# Antibody Fv designs against archaeal signal peptidase I

Target, signal peptidase I from Archaea: MEVLKGNFNEGNEKHRGWIIGHFIDEKSPFHSKDFEIKWGRYKKGDSKISIGKNLKSETLTIMIHGRLKIIFPEYKKTFILDKEGDYLFFPKNISHSWVAEEDCMIIGIRWPSIPNDQKIV

Starting Fv, numbered sequentially along each chain: VH: EVQLVESGGGLVQPGGSLRLSCAASGFTFSNYWMSWVRQAPGKGLEWVANILPNGRFTYYLDSLKGRFTISRDNAKNSLYLQMNSLRAEDTAVYYCARQSRGVMGELDPWGQGTLVTVSS VL: DIQMTQSPSSLSASVGDRVTITCRASQGIYDYLAWYQQKPGKAPKLLLYAASSLQSGVPSRFSGSGSGTDFTLTISSLQPEDFATYYCQQYDDFDSTFGQGTKVEIK

Predicted starting complex, target first:
Amino acid sequence: MEVLKGNFNEGNEKHRGWIIGHFIDEKSPFHSKDFEIKWGRYKKGDSKISIGKNLKSETLTIMIHGRLKIIFPEYKKTFILDKEGDYLFFPKNISHSWVAEEDCMIIGIRWPSIPNDQKIV
Amino acid sequence: EVQLVESGGGLVQPGGSLRLSCAASGFTFSNYWMSWVRQAPGKGLEWVANILPNGRFTYYLDSLKGRFTISRDNAKNSLYLQMNSLRAEDTAVYYCARQSRGVMGELDPWGQGTLVTVSS
Amino acid sequence: DIQMTQSPSSLSASVGDRVTITCRASQGIYDYLAWYQQKPGKAPKLLLYAASSLQSGVPSRFSGSGSGTDFTLTISSLQPEDFATYYCQQYDDFDSTFGQGTKVEIK
Repeated sequence: MEVLKGNFNEGNEKHRGWIIGHFIDEKSPFHSKDFEIKWGRYKKGDSKISIGKNLKSETLTIMIHGRLKIIFPEYKKTFILDKEGDYLFFPKNISHSWVAEEDCMIIGIRWPSIPNDQKIV
Repeated sequence: EVQLVESGGGLVQPGGSLRLSCAASGFTFSNYWMSWVRQAPGKGLEWVANILPNGRFTYYLDSLKGRFTISRDNAKNSLYLQMNSLRAEDTAVYYCARQSRGVMGELDPWGQGTLVTVSS
Repeated sequence: DIQMTQSPSSLSASVGDRVTITCRASQGIYDYLAWYQQKPGKAPKLLLYAASSLQSGVPSRFSGSGSGTDFTLTISSLQPEDFATYYCQQYDDFDSTFGQGTKVEIK
């Protein structure tokens, strides 16, 4: 039987909320080089302290509930995701950071899933 | 106890230069955006500059861009403001302030300020 | 730049009075607004952030409201130590700005 059932609120700390991608065991159905997915649960005040960028991958962030502020220092722009279904897409090689202004649930997607693609700026 | 202590203020002639320092203690300095805010005698507060935790992104009040440079040394827990081509209107108390952790935000705490006087 | 306009520029009040100060942004700033108190010769002190969140150690007689462009600081029962100048600050933009201040004086 290849059908799996589970709950991503359990046991996903190993990859800091990333549940699908190249970093998952190759024998797992959740291993992929085509994309990676994050099950992102944040508490109010959680933030990405360092500024980072993805060298080759593109990013889509989808808001489920809460309030997330995404910051683009190079362009002096911020975006707020605070309604169910709000999304933010950004291309490769763009410096960014974020802060959870409320308890949040988001889904993050990056493609492709590449080892060592993240750079701290 | 979180503390910010400014130094380096004083009397300087127009066209001169001055470097302000802010010594930080009681928190993980490298995690925070930092700001300089100034107040001319009898006037309100005016934001001067921001710097991100890693020191590589800086932002300035437009009228000061090119004359003032904010920088930080995270190993020394220190924030700096280099002020060049000083003018009489730059006379103010200069405050160092901590922003919210890793994001633009409110300012808490503030230092006690250091007076810069630009006069002939 | 986002302009912040405070009203009134000054007011006179007695101990025990309810005091209201307003701040208007030239564009929507969500709730990215802070209020500060400053006494002569002293650094500003944070009172409220996120428009209505009370900073730790600030008395509950201080409260804030508003979102978007219109914000209010209220002191429900003025105390002797509350005679000071009050500033609002927007932090929606990378280039933060302050209101011009409201001086609260003893009547």

Nothing was measured experimentally; all structures and binding effects were computational predictions.

## 1. Heavy Arg56 to Phe

Carrying heavy Arg56 to Phe, the Fv was predicted to bind far worse than the starting design, which remained the current lead. The CDR-H2 arginine had rested against target Val121. Phenylalanine might seem a natural partner for valine, but the complex could not be modelled reliably, so the cause was unclear.

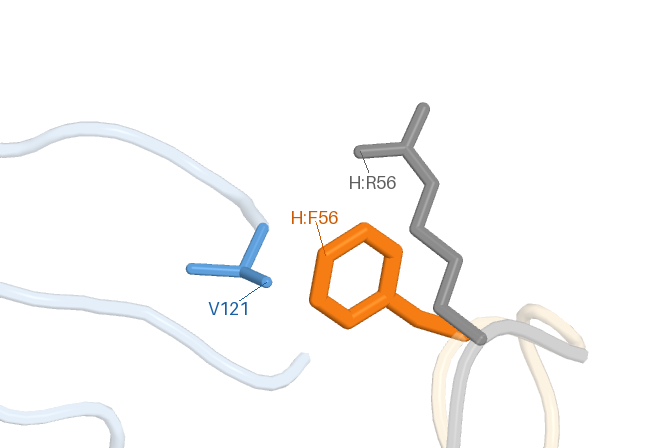
Heavy Arg56 to Phe, with the old side chain in gray, the new one in orange and target Val121 in blue. These views use one predicted model apiece and draw its polar contacts as dashes; a bond that most other predictions lack is treated as absent in the text.

## 2. Light Phe94 to His

Versus the current lead, light Phe94 to His gave far weaker predicted binding and was dropped. In CDR-L3, the phenyl ring had lain against target Ile71, Pro73, Lys76, Lys77 and Thr78. Histidine yielded no dependable structure; its polar ring probably suited the nonpolar parts of these residues poorly.

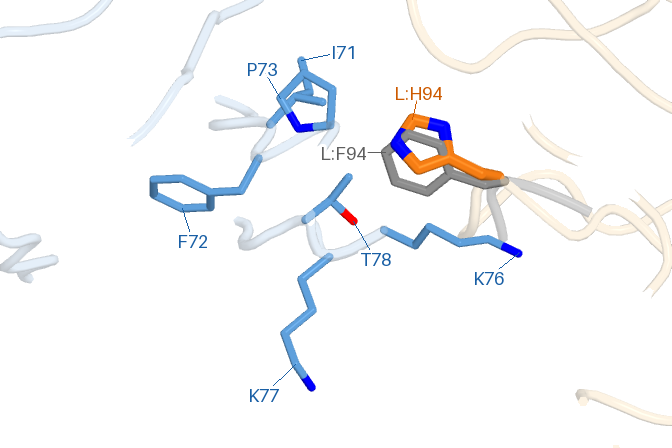
Light Phe94 to His, with target Ile71, Pro73, Lys76 and Thr78.

## 3. Light Phe94 to Ser

The expectation for light Phe94 to Ser was greatly weakened binding, and the lead stood. The Fv could not be placed with confidence. A small hydroxyl side chain presumably could not cover the target surface that phenylalanine had spanned.

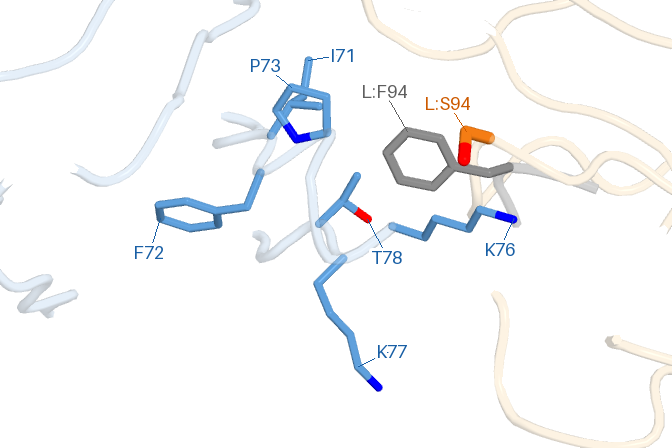
Light Phe94 to Ser beside target Ile71, Pro73, Lys76 and Thr78.

## 4. Heavy Leu52 to Val and heavy Asn54 to Ser

With heavy Leu52 to Val and heavy Asn54 to Ser, interaction with the target was predicted to be favored, and this design became the current lead. Both replacements shortened CDR-H2 side chains. Valine kept leucine's contact with target Ile51 but not Pro73, while serine preserved the hydrogen bond to the backbone of target Val121.

Elsewhere, heavy Phe57 reached target Ser95 and heavy Arg101 formed a salt bridge with target Glu101, although heavy Val103 lost its packing against target Ile71. The smaller residues may have let the loops settle differently, but neither could be credited alone.

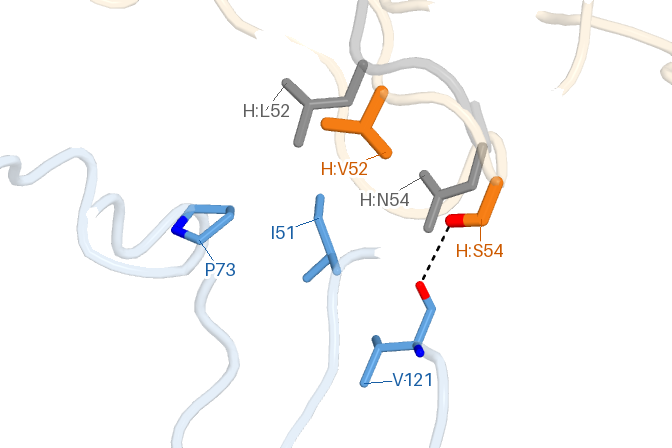
Heavy Leu52 to Val and Asn54 to Ser, with target Ile51, Pro73 and Val121.

## 5. Heavy Tyr59 to His

Carrying heavy Tyr59 to His, the Fv was computed to bind worse than the current lead, so tyrosine stayed. At this CDR-H2 position, both residues hydrogen-bonded to the backbone of target Pro73 and leaned on target Lys76. The contacts did not explain the loss.

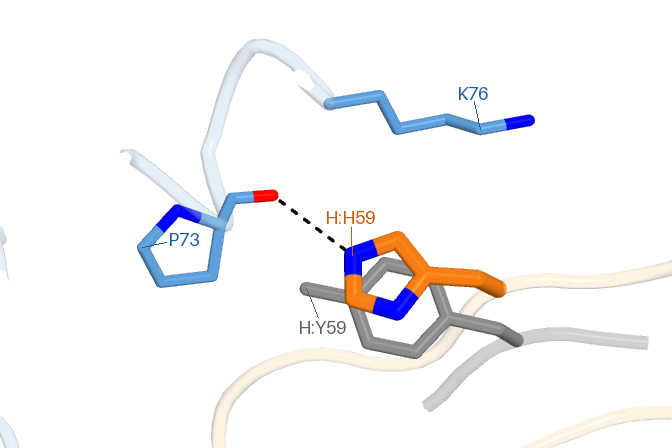
Heavy Tyr59 to His beside target Pro73 and Lys76.

## 6. Heavy Phe57 to Leu

Against the current lead, heavy Phe57 to Leu bound worse in the prediction and was set aside. The CDR-H2 ring had touched target Ile51, Pro73, Glu74, Ser95 and Val121, whereas leucine reached only Pro73 and Glu74. Hydrophobicity apparently was not enough without the breadth of the ring.

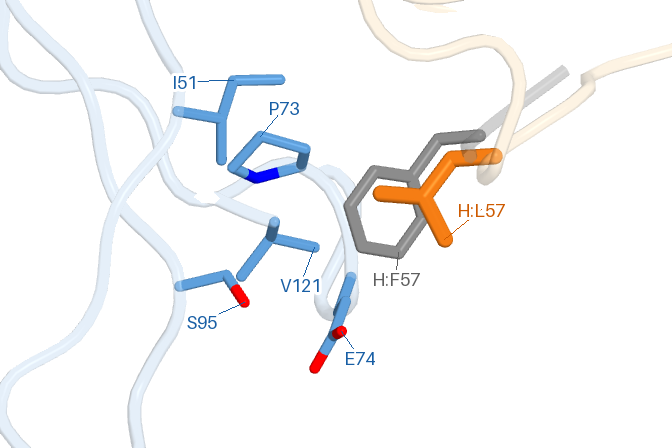
Heavy Phe57 to Leu among target Ile51, Pro73, Glu74, Ser95 and Val121.

## 7. Light Tyr32 to His

Light Tyr32 to His was expected to strengthen binding, and it joined the current lead. The CDR-L1 tyrosine had hydrogen-bonded to target Arg67 and Glu101 and packed against target Lys69, Ile80 and Glu101. Histidine kept only the bond and packing with Glu101.

Heavy Met104 now met target Ile71, and light Tyr30 moved from target Ile80 to Arg67, adding a hydrogen bond to target Glu102. The heavy Arg101 salt bridge disappeared, as did a contact between heavy Val103 and target Val99. Histidine's own contacts did not account for the gain, which may have come from the surrounding rearrangement.

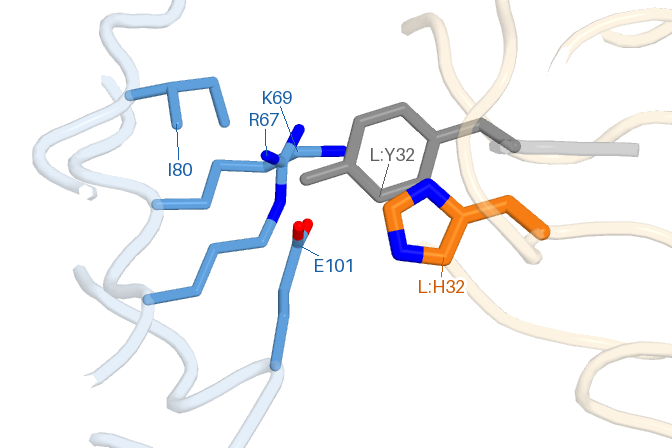
Light Tyr32 to His, with target Arg67, Lys69, Ile80 and Glu101.

## 8. Light Tyr30 to Thr and light Asp95 to Asn

With light Tyr30 to Thr and light Asp95 to Asn, the modelled interaction was disfavored, and neither replacement was kept. In CDR-L1, threonine hydrogen-bonded to target Arg67 but gave up tyrosine's packing there and its contacts with target Glu102. In CDR-L3, neutral asparagine only grazed target Lys76, where aspartate had formed a salt bridge. Light Asp31 also lost a salt bridge to target Lys44 and sat near the like charge of target Glu101 instead of Glu102. Poorer charge pairing was a plausible cause, though the replacements were not separated.

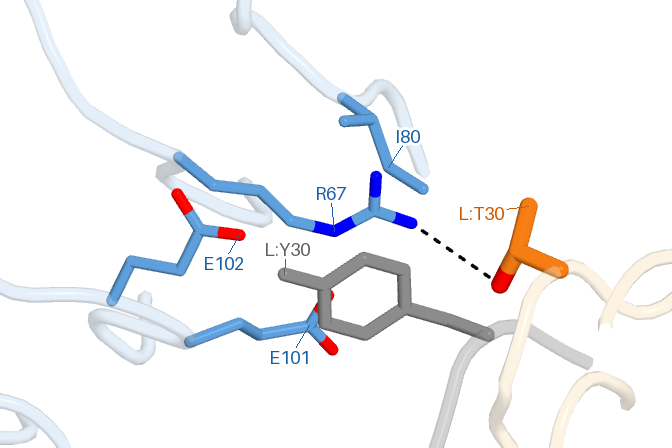
Light Tyr30 to Thr, with target Arg67, Ile80, Glu101 and Glu102.

## 9. Heavy Phe57 to Arg

Carrying heavy Phe57 to Arg, the Fv was predicted to bind far worse, leaving the lead unchanged. Phenylalanine had covered target Pro73, Glu74, Ser95 and Val121, and no trustworthy arrangement emerged with arginine. Despite the nearby glutamate, a flexible, charged chain seemed a poor substitute for a flat nonpolar ring.

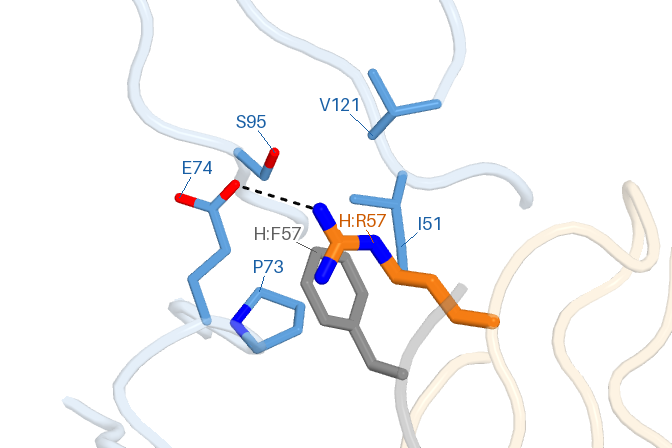
Heavy Phe57 to Arg among target Ile51, Pro73, Glu74, Ser95 and Val121.

## 10. Light Tyr30 to Glu and light Phe94 to Trp

Versus the current lead, light Tyr30 to Glu with light Phe94 to Trp had far worse computed binding and was discarded. Glutamate traded tyrosine's contacts for a salt bridge with target Arg67, but lay near the negative target Glu101. Tryptophan still packed against target Ile71, Pro73 and Lys76, though no longer Lys77 or Thr78, and hydrogen-bonded to Thr78 and the Lys76 backbone. Light Asp92 lost a backbone hydrogen bond to target Lys69. Charge repulsion, the bulkier ring or both could have been responsible.

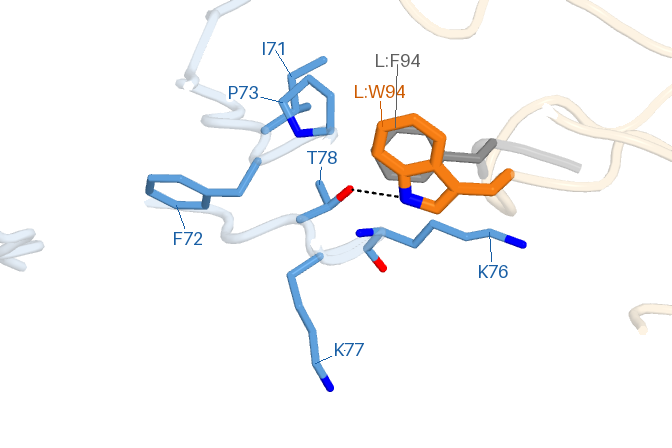
Light Phe94 to Trp beside target Ile71, Pro73, Lys76, Lys77 and Thr78.

## 11. Heavy Tyr59 to Thr

The prediction for heavy Tyr59 to Thr was roughly unchanged binding, and the lead kept tyrosine. Threonine stayed against target Lys76 and hydrogen-bonded to it instead of the target Pro73 backbone. Heavy Thr58 added a backbone hydrogen bond to the same lysine. These bonds may have offset what was lost.

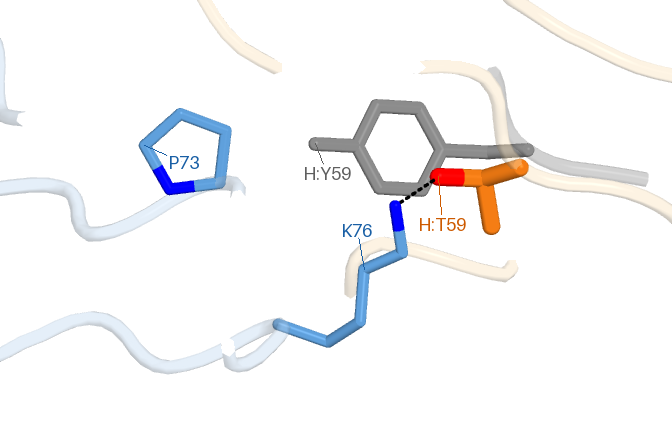
Heavy Tyr59 to Thr, with target Pro73 and Lys76.

## 12. Heavy Trp33 to Met

Under the heavy Trp33 to Met replacement, interaction was predicted to be strongly disfavored, so tryptophan was retained. This CDR-H1 residue had only brushed target Ile51, and methionine made no lasting target contact. So small a difference did not explain the drop; the large ring may have supported the neighboring loops.

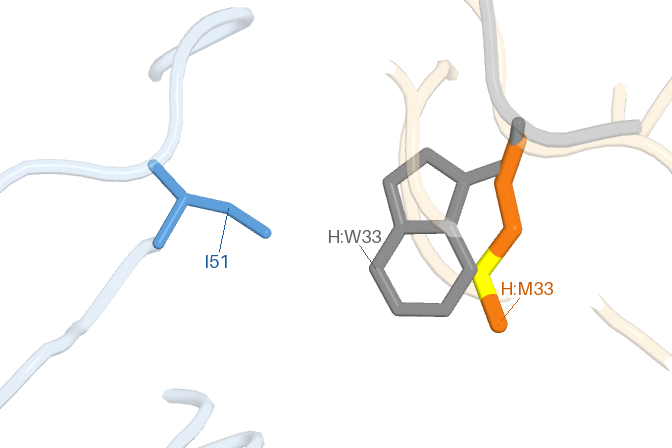
Heavy Trp33 to Met near target Ile51.

## 13. Light Phe94 to Asn

Carrying light Phe94 to Asn, the Fv was modelled as binding far worse and was not taken forward. Asparagine held only target Lys76, through packing and a hydrogen bond between backbones, and left target Ile71, Pro73, Lys77 and Thr78. The Fv also shifted on the target, suggesting that the phenyl ring had helped anchor its orientation.

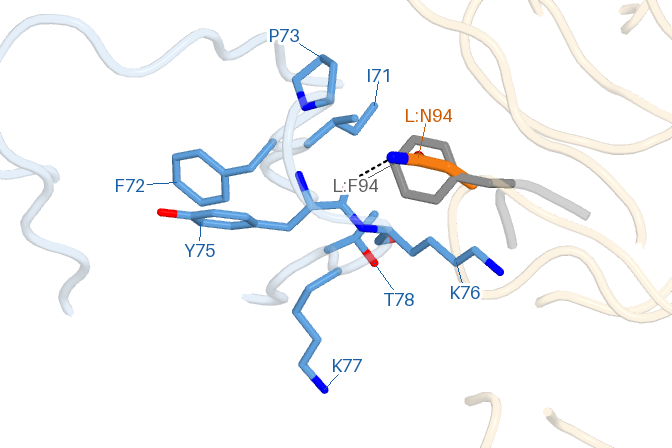
Light Phe94 to Asn, with target Ile71, Pro73, Lys76, Lys77 and Thr78.

## 14. Light Tyr30 to Phe

Compared with the current lead, light Tyr30 to Phe was predicted to bind about equally well and was not adopted. The ring still lay against target Arg67 and Glu102 and also met target Glu101. The hydrogen bond to Glu102 went with the hydroxyl, which apparently had contributed little.

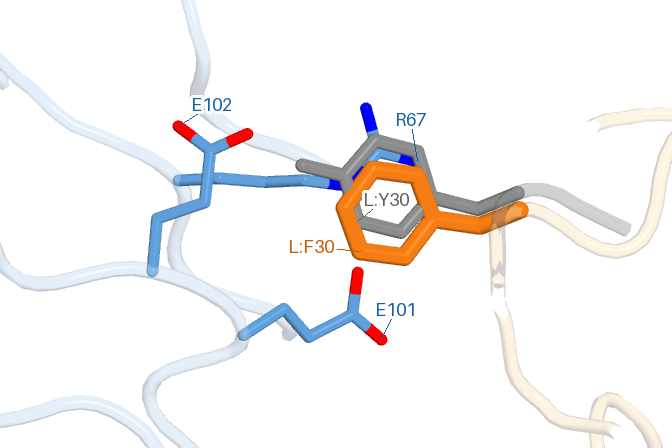
Light Tyr30 to Phe beside target Arg67, Glu101 and Glu102.

## 15. Heavy Val52 to Phe and light Phe94 to Asp

Heavy Val52 to Phe with light Phe94 to Asp was expected to weaken binding greatly, and the lead stood. No reliable complex was obtained. Phenylalanine may have crowded target Ile51, where valine had fitted, while aspartate removed the ring from target Ile71 and Pro73. The latter matched earlier losses at light position 94, but the two effects could not be separated.

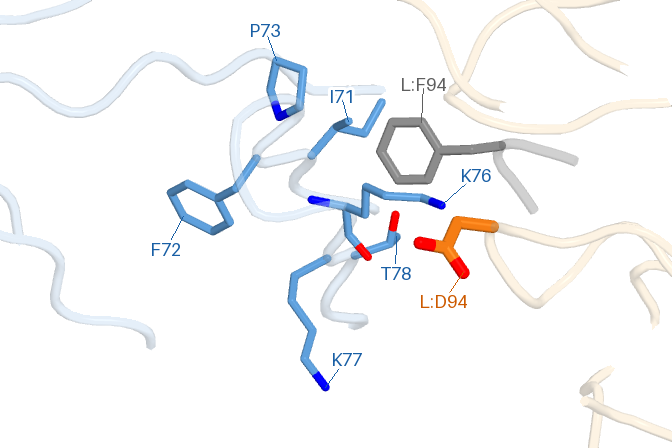
Light Phe94 to Asp, with target Ile71, Pro73, Lys76 and Thr78.

## 16. Heavy Val103 to Thr

With heavy Val103 to Thr, the computed interaction was favored, and this design became the current lead. The CDR-H3 valine had only skimmed target Ser47, Lys48, Ile49, Ile71 and Ser97. Threonine hydrogen-bonded to target Lys69 and packed against target Val99, probably benefiting from a hydroxyl added with little change in size. Heavy Arg101 also reached target Ile49 and heavy Met104 reached target Thr78, while light Tyr30 exchanged target Glu102 for Ile80.

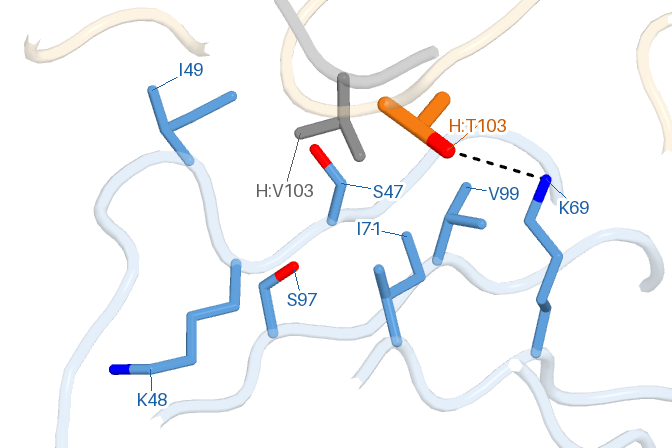
Heavy Val103 to Thr among target Ile49, Lys69, Ile71, Ser97 and Val99.

## Final design

The best design combined heavy Leu52 to Val, Asn54 to Ser and Val103 to Thr with light Tyr32 to His. It was predicted to bind far better than the start, with a confidently modelled interface.

Final sequence: VH: EVQLVESGGGLVQPGGSLRLSCAASGFTFSNYWMSWVRQAPGKGLEWVANIVPSGRFTYYLDSLKGRFTISRDNAKNSLYLQMNSLRAEDTAVYYCARQSRGTMGELDPWGQGTLVTVSS VL: DIQMTQSPSSLSASVGDRVTITCRASQGIYDHLAWYQQKPGKAPKLLLYAASSLQSGVPSRFSGSGSGTDFTLTISSLQPEDFATYYCQQYDDFDSTFGQGTKVEIK

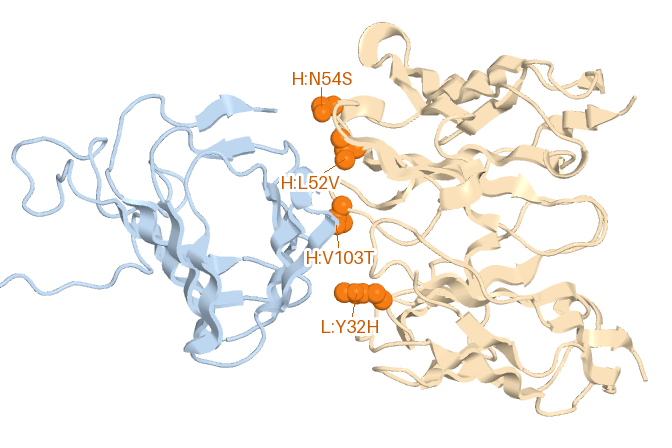
The final complex, with the target in pale blue, the Fv in pale orange and side chains differing from the start as orange spheres.

## What the predictions favored

The predictions favored phenylalanine at light 94, against target Ile71, Pro73 and Lys76 through Thr78, and at heavy 57, against target Ile51, Pro73 and Val121. They also favored keeping heavy Trp33 and Arg56, for less evident reasons.

Around these, they preferred compact heavy Val52 and Ser54 as a pair, histidine at light 32 facing target Glu101, and threonine at heavy 103 bonding to target Lys69. Light Asp95 was probably worth keeping opposite target Lys76. Light 30 accepted tyrosine or phenylalanine, and heavy 59 accepted tyrosine or threonine but fared worse with histidine.

The clearest changes to avoid were polar residues at light 94, leucine or especially arginine at heavy 57, methionine at heavy 33 and phenylalanine at heavy 56.